# Mutating an antibody Fv against a DUF6894 protein

The target is a DUF6894 domain-containing protein from the Rhizobium/Agrobacterium group.

Target sequence: MPKFYFQLLDRDGVGATETGYEFETIEAAKAEARRVLAEMAAEGLPAAPLNMLSVELFDESRRPLAEIRLILEEIAK

Starting Fv, numbered sequentially along each chain: VH: EVQLVESGGGLVQPGGSLRLSCSASGFSFSDYKMHWVRQVPGKGLVWISFTSDDGSETAYADSVRGRFIISRDNAKNTLYLEMNNLRGEDTAVYYCARAAQGLVDWGQGTLVTVSS VL: DIQLTQSPDSLAVSLGERATINCKSSQSVLGESGILIKLNWYQQRPGQPPRLLIHWGSILYSGVPDRFSGSGFGTDFTLTITSLQAEDVAIYYCQQTKTFPRTFGQGTKLEIK

Co-folded model of the target and the binder:
């Protein structure tokens, strides 16, 4: 099964997982990335300056494949 | 600039009560979970309590459960710790801390001394 | 409860050298996703409150120098400080955020040799 690496981004910084995780497809890895984002958001919503949380997926060669972002906006009435 | 300022520490006799306050500024207080952490002088950090952003969820260390009550007033940007039936082992510096992905901001602490 | 044991209790390291501090948890600190490592590192300089260095095992907090790094998986974690500076004299704590009660390691005192 192909391996994927996850890079996590929040207002505090960026860090990548040390180990690769095996998934049958990139779509399965993306589904896991969405679950990771949900868990990150439960610990703290996106905040300034970025107003964003993200999970970026990389292949075994550390090439970027996809980035999934969670963005918080407050729209005044 | 984020600021957290604890107050209400002091000398109290065993069995007594004390109420700590933590005044917050420089951020949207109602959006963040808050914690209390204490430190006996010269010793390590000990987590005490947490409250959710709206105050509806709380948790306590076993050593203080039933004696300490965490609360918050989001209209006043203030976190509280009501400490009852104090014991000598509760002597420590008490910090309030803002939670994000970790305890990202800490106050300077307020000293509580429980002594006869 | 999840217990955290740090080693060593203290160490002395020459300026410019590498310091290594270990933290071992009694249980896994992986989140429900199986990917988030719910382990943080804090620095406490003399006379100051603690300051967050690293969250989720390896993510540097904003403003923390990149000579600090966190690594590990499962139950064994390491804080590494390369090119040690005088301002790095402090006590270092790991903390787990997997479960309540939150728990800290006992601390590791770092001094200049």
């Amino acid at each position: 099964m192909p391996k994927f690496y996850f890079q996590l981004l929040d207002r505090d910084g960026v860090g990548a997982t040390e180990t690769g995780y095996e998934f049958e497809t990139i779509e399965a890895a993306k589904a896991e990335a969405r679950r990771v984002l949900a868990e990150m958001a439960a610990e703290g919503l996106p905040a300034a300056p970025l107003n964003m949380l993200s999970v970026e997926l990389f292949d075994e060669s550390r090439r970027p494949l996809a980035e999934i972002r969670l963005i918080l906006e407050e729209i005044a009435k | 600039e984020v600021q957290l300022v604890e107050s209400g520490g002091g000398l109290v006799q065993p069995g007594g009560s004390l109420r700590l306050s933590c005044s917050a500024s420089g951020f949207s207080f109602s959006d963040y979970k808050m914690h209390w952490v204490r430190q006996v002088p010269g010793k390590g950090l000990v987590w005490i309590s947490f409250t959710s952003d709206d105050g509806s969820e709380t948790a306590y260390a076993d050593s203080v459960r039933g004696r300490f009550i965490i609360s918050r007033d989001n209209a006043k940007n203030t976190l509280y710790l009501e400490m009852n039936n104090l014991r000598g082992e509760d002597t420590a510096v008490y910090y309030c801390a803002r939670a994000a992905q970790g305890l990202v901001d800490w106050g300077q602490g307020t000293l509580v001394t429980v002594s006869s | 409860d999840i217990q955290l044991t740090q080693s060593p209790d203290s160490l002395a390291v020459s300026l410019g050298e590498r310091a290594t501090i270990n933290c071992k948890s009694s249980q896994s600190v992986l989140g429900e996703s199986g990917i988030l490592i719910k382990l943080n590192w804090y620095q406490q300089r003399p006379g100051q409150p603690p300051r967050l260095l690293i969250h989720w095992g390896s993510i540097l907090y904003s403003g923390v120098p990149d000579r600090f790094s966190g690594s590990g998986f499962g139950t064994d974690f390491t804080l590494t400080i390369t090119s040690l500076q005088a301002e790095d004299v402090a006590i270092y704590y790991c903390q787990q955020t997997k479960t309540f009660p939150r728990t800290f390691g006992q601390g590791t005192k770092l001094e200049i040799k």

All structures and effects on binding are computer predictions, and none has been measured.

## VL CDR1 and the target helix

The first design combines VL Leu36→Pro, Lys38→Asn and Tyr61→Arg. In the parent sequence, Leu36 rests against the target's helical Val36, Glu39 and Met40, Lys38 forms salt bridges with target Glu39 and Glu43, and Tyr61 leans on target Asp12. The design ranks far worse, with no reliable binding mode. Losing both hydrophobic bulk and a complementary charge may be responsible.

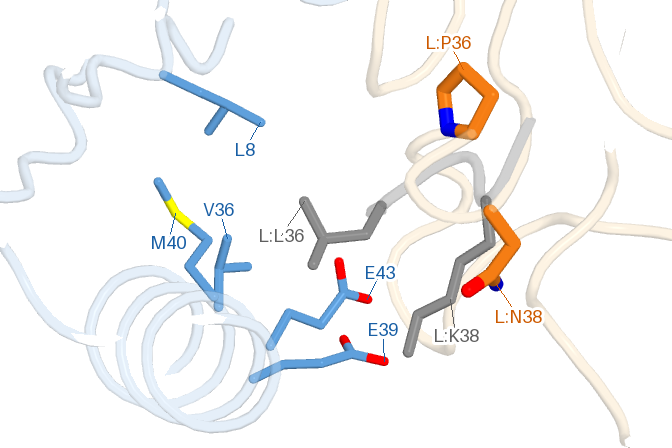
VL Leu36→Pro and Lys38→Asn are overlaid on the parent pose near target Val36, Glu39, Met40 and Glu43, with old side chains gray, new ones orange and target residues blue. Each close-up shows one of several predicted models, with close polar atoms joined by dashes; a bond that most other predictions lack is treated as absent in the text.

VL Leu36→Arg replaces the same helix contact, together with VL Leu60→Gln at a CDR2 position that only grazes target Asp12, Gly13 and Val14. The modelled interface deteriorates, and the Fv's placement becomes uncertain. Arginine could in principle pair with nearby glutamates, but its charge may sit poorly against Val36 and Met40.

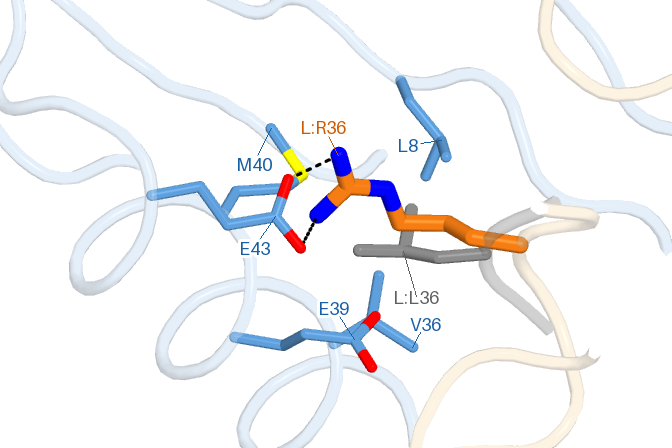
VL Leu36→Arg is shown near target Val36, Glu39, Met40 and Glu43.

VL Glu32→Tyr changes a residue whose backbone hydrogen-bonds to target Glu39. This design ranks about level with the parent sequence and is not kept. Tyrosine preserves the bond, which needs no particular side chain, and adds contact with Glu39 to no evident benefit.

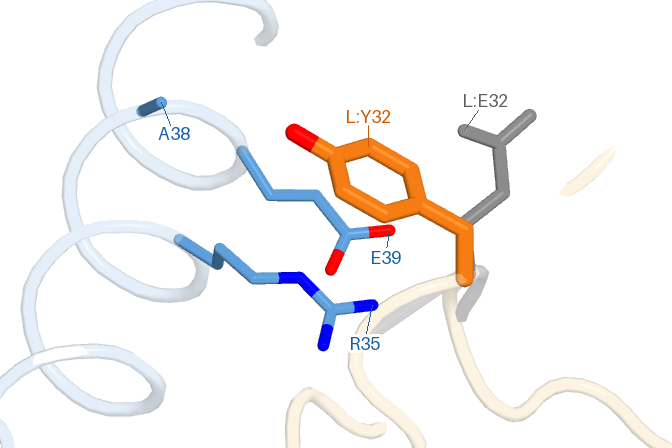
VL Glu32→Tyr is shown beside target Arg35, Ala38 and Glu39.

Next come VL Gly34→Asp, Leu36→Asn and Ser62→Met. Gly34 lies just within reach of target Tyr21, Leu36 covers the helix, and Ser62 shares a main-chain hydrogen bond with target Asp12. The result ranks worse and has no dependable pose. Asparagine may be too polar for the leucine's site, or removing glycine may strain the loop.

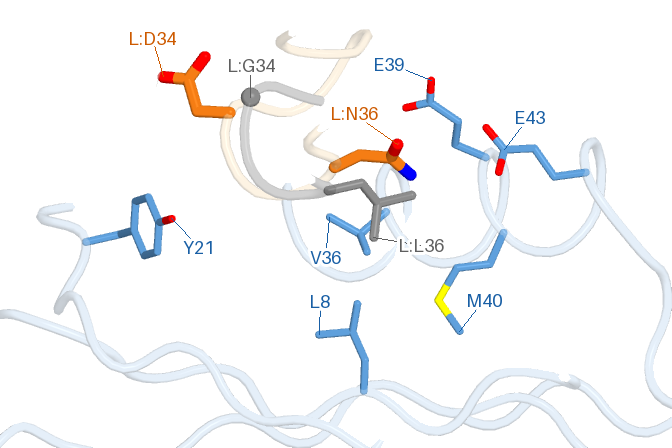
VL Leu36→Asn and Gly34→Asp are shown near target Tyr21, Val36, Glu39 and Met40.

VL Gly31→Leu, Leu60→Phe and Ser62→Pro alter a faint contact with target Glu39, another with the Asp12–Val14 stretch, and the main-chain link to Asp12. The modelled interface deteriorates, leaving the docking unresolved. Proline lacks a backbone NH and restricts the chain, so it could disturb that link, although the other mutations may contribute.

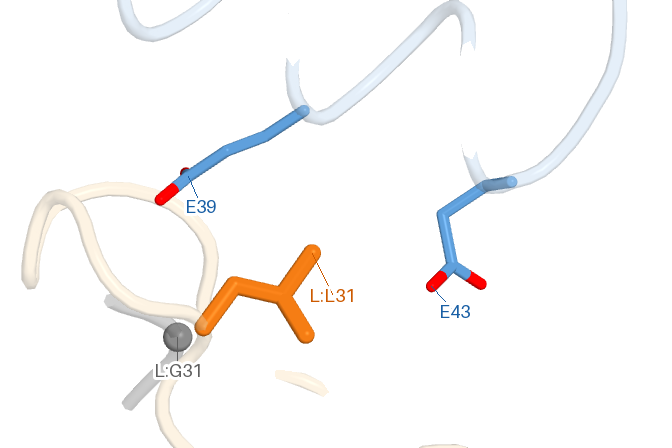
VL Gly31→Leu is shown near target Glu39 and Glu43.

## The VH loops and neighboring VL sites

VH Arg98→Asp reverses a CDR3 charge that lies close to the target's likewise positive Arg11, while VL Leu36→Trp enlarges the residue on the helix. Together they rank far worse, and the model finds no convincing complex. Relieving the repulsion looks sensible on paper, but tryptophan may crowd the helix, or aspartate may unsettle the base of the loop.

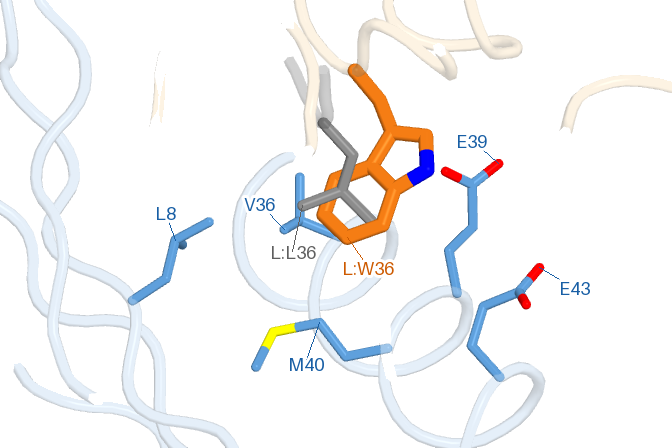
VL Leu36→Trp is shown against target Leu8, Val36, Glu39 and Met40.

VH Lys33, in CDR1, hydrogen-bonds to the backbone of target Ala42 at the end of the helix. With Lys33→Arg, the modelled interface is essentially unchanged. Arginine bonds to the backbone of target Glu43 instead, apparently an even trade, and the parent sequence stays.

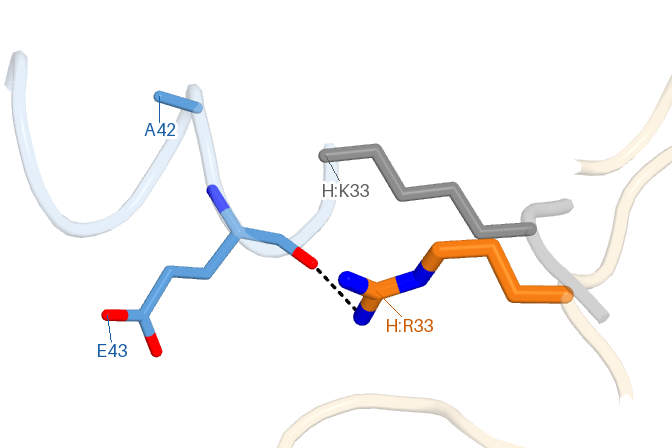
VH Lys33→Arg is shown beside target Ala42 and Glu43.

VH Lys33→Phe puts an aromatic ring in place of that same hydrogen-bond donor. The ranking again hardly moves, so lysine remains. Phenylalanine makes no consistent target contact, which suggests that the Ala42 bond contributes little.

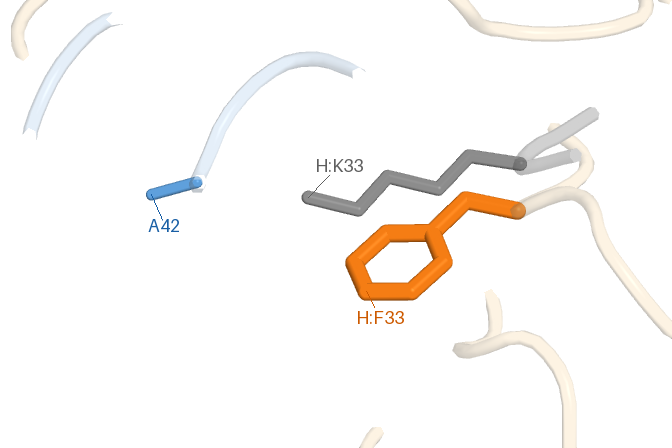
VH Lys33→Phe is shown near target Ala42.

Another design joins VH Arg98→Tyr, near target Arg11, with VL Ser33→Asp and Leu36→Thr. Ser33 touches target Val36 and hydrogen-bonds to Glu39, next to Leu36 on the helix. The modelled interface deteriorates sharply, and no trustworthy pose emerges. Aspartate could be repelled by Glu39, and threonine may be too short to replace leucine's packing.

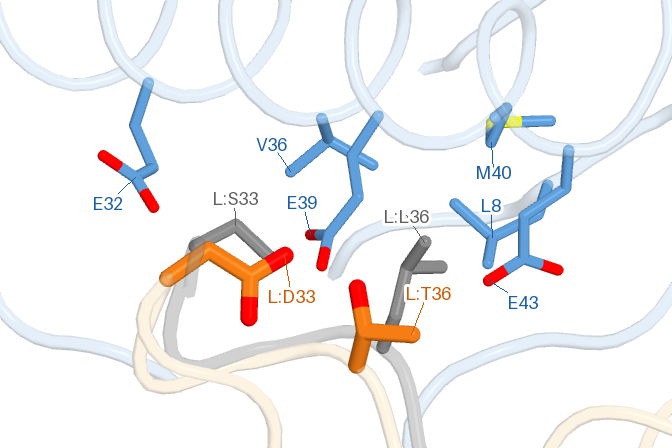
VL Leu36→Thr and Ser33→Asp are overlaid on the parent pose near target Glu32, Val36, Glu39 and Met40.

VH Arg98→Ser removes the positive charge near target Arg11, accompanied by VL Gly31→Ser near Glu39 and VL Ile59→Tyr. Ile59 lies across the target's strand residues Leu8, Gly13, Val14 and Gly15. The design ranks much like the parent sequence and is set aside. Ser98 makes no lasting contact, Ser31 hydrogen-bonds to Glu39, and Tyr59 bonds to the backbone of Leu8 and Gly15. These gains may be offset as VL Ser33, Leu36 and Lys38 lose some packing on the helix.

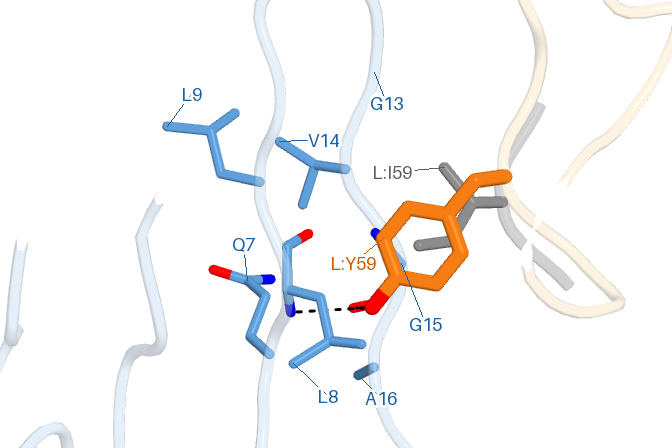
VL Ile59→Tyr is shown against target Leu8, Gly13, Val14 and Gly15.

## VL CDR2, VH CDR3 and the turn around Asp12

VL Tyr61→His changes only the ring that leans on target Asp12. The modelled interface improves, and this design becomes the parent sequence. Histidine keeps the contact and adds a hydrogen bond to Asp12, and neighboring VL Ser62 gains bonds to the same aspartate, although VL Leu36 slips off target Val36. The smaller, polar ring probably lets this part of the loop engage the carboxylate better.

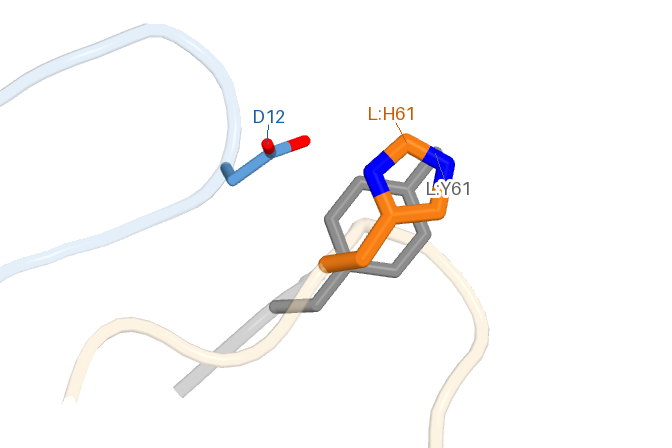
VL Tyr61→His is shown beside target Asp12.

On that background come VH Ala100→Val, VH Gln101→Arg and VL Ser58→Leu. Ala100 skims target Glu43, Gln101 hydrogen-bonds to the backbone of Gly44, and Ser58 only just reaches Gly15. This design ranks better, and all three mutations carry forward.

Arg101 retains the Gly44 bond, lies against Glu43 and forms a salt bridge with target Asp10. Leu58 settles on Gly15, whereas Val100 has no persistent contact. A few contacts disappear, including the bond from VH Lys33 to Ala42. A long cation between acidic residues is a plausible source of the gain, but no design isolates it.

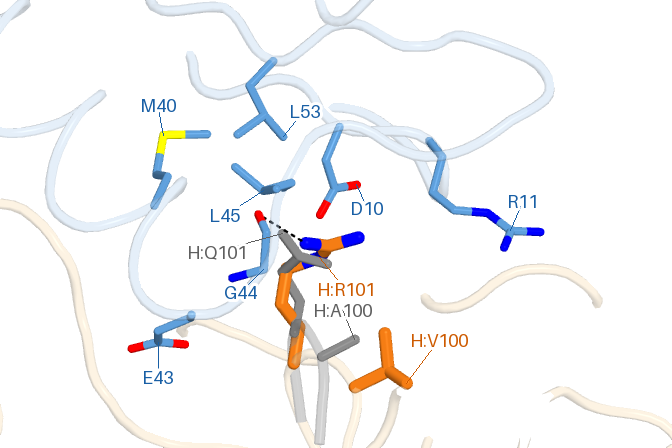
VH Gln101→Arg and Ala100→Val are shown near target Asp10, Glu43, Gly44 and Leu45.

## The helix face and surrounding loops

VL Gly31→Tyr and Leu60→Arg change two marginal contacts, one with target Glu39 and the other with Asp12 and Gly13. The modelled interface improves, making this the parent sequence. Tyr31 lies against Val36 and Glu39, while Arg60 only brushes Asp12. VL Glu32 and Ser33 give up backbone bonds to Glu39, but VH Arg101 adds bonds to the backbone of Glu43 and Leu45, and VH Lys33 regains Ala42. The ring's coverage of the helix seems the likelier cause, though the mutations are not tested separately.

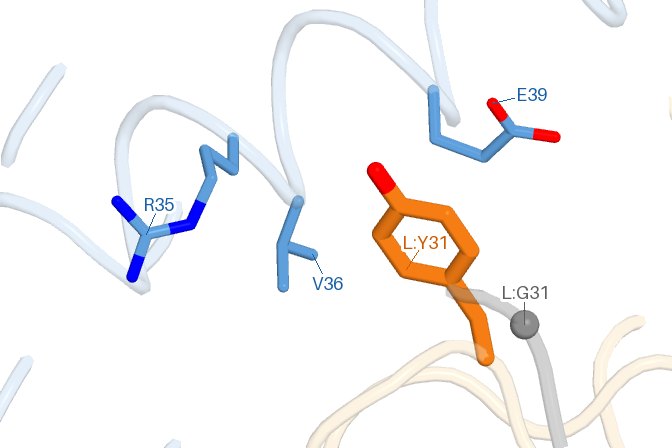
VL Gly31→Tyr is shown against target Arg35, Val36 and Glu39.

VL Tyr31→Lys replaces that ring on Val36 and Glu39. It comes with VH Val100→Pro and, in VL CDR3, Thr97→Tyr, both at positions barely in contact with target Glu43. The combination ranks far worse. Tyr97 gains packing and a hydrogen bond with Glu43, and Pro100 stays peripheral, but Lys31 touches only Glu39. VH Arg101 also loses its packing on Asp10 and its main-chain bond to Glu43. Uncovering Val36, or stiffening VH CDR3 with proline, may outweigh the new contacts.

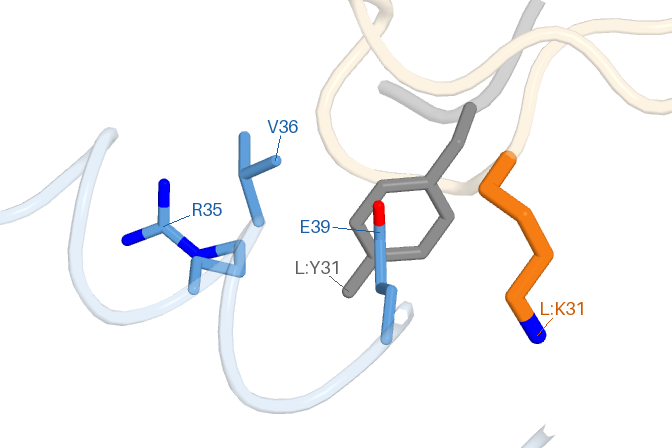
VL Tyr31→Lys is shown near target Arg35, Val36 and Glu39.

VL Leu36→Phe and His61→Lys replace residues that, in the current parent sequence, rest on target Glu39 and Met40 and lightly touch Asp12, respectively. The modelled interface deteriorates markedly. Lys61 forms a salt bridge with Asp12 and Phe36 reaches target Phe6, Leu8, Thr17 and Val36, but the Fv shifts and VH Arg101 loses its bonds to the Glu43–Leu45 backbone. Attractive local contacts seem to come at the expense of the overall fit.

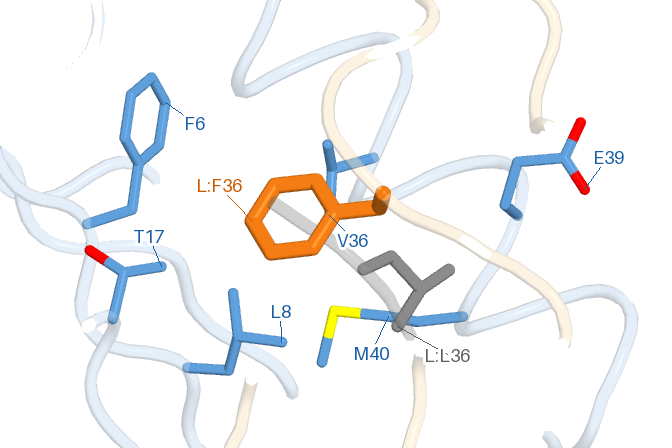
VL Leu36→Phe is shown among target Phe6, Leu8, Thr17, Val36, Glu39 and Met40.

VH Val104→Pro, at a CDR3 position with no regular target contact, is paired with VL Ser33→Phe. Ser33 by now hydrogen-bonds to the target's Glu32. This design ranks far worse than the parent sequence. Phe33 packs against target Tyr21, Phe23 and Glu32 but loses the hydrogen bonds. VH Arg101 loosens from Glu43, and VL Ser62 drops a bond to Asp12. Either the lost hydroxyl or a loop distorted by Pro104, which still makes no contact, could explain the decline.

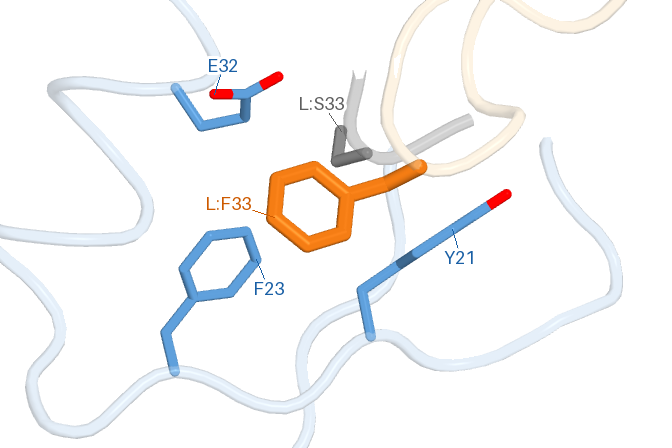
VL Ser33→Phe is shown beside target Tyr21, Phe23 and Glu32.

## The interface as a whole

The best design carries VH Ala100→Val and Gln101→Arg with VL Gly31→Tyr, Ser58→Leu, Leu60→Arg and Tyr61→His. It ranks far better than the starting Fv, and its interface is predicted with confidence.

Final sequence: VH: EVQLVESGGGLVQPGGSLRLSCSASGFSFSDYKMHWVRQVPGKGLVWISFTSDDGSETAYADSVRGRFIISRDNAKNTLYLEMNNLRGEDTAVYYCARAVRGLVDWGQGTLVTVSS VL: DIQLTQSPDSLAVSLGERATINCKSSQSVLYESGILIKLNWYQQRPGQPPRLLIHWGLIRHSGVPDRFSGSGFGTDFTLTITSLQAEDVAIYYCQQTKTFPRTFGQGTKLEIK

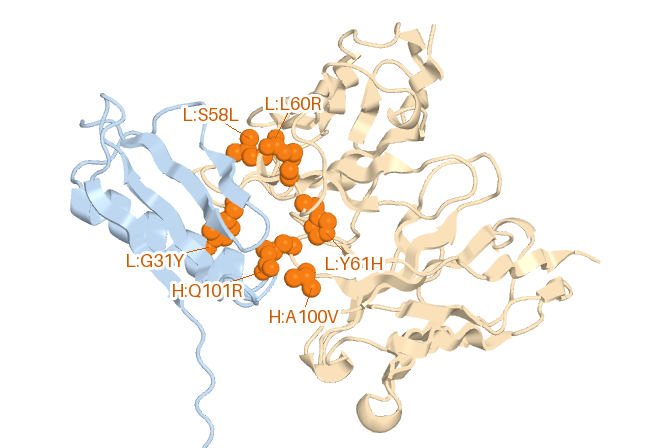
The final complex shows the target in pale blue and the Fv in pale orange, with side chains that differ from the start as orange spheres.

The predictions favor hydrophobic cover for the target's helix and adjoining strands. VL Tyr31 lies on Val36 and Glu39, VL Ile35 on Phe6, Tyr21 and Val36, VL Leu36 and Trp56 on Met40, and VL Leu58 and Ile59 on the strand around Gly15.

For the acidic residues, they favor well-placed cations and hydrogen-bond donors: VL Lys38 for Glu39 and Glu43, VH Arg101 for Asp10 and the Glu43–Leu45 backbone, and VL Ser33 for the target's Glu32. Near Asp12, they favor histidine at VL 61, the only gain traced to a single mutation, alongside VL Ser62. VH 33 and VL 32 tolerate the substitutions tried.

The predictions argue against replacing VL Leu36, putting proline into these loops, or using aspartate or phenylalanine at VL 33. Every such design ranks worse, although each also carries other mutations. Positive charge near this acidic surface is not automatically helpful, and extra contacts appear worthwhile only when the rest of the interface stays in place.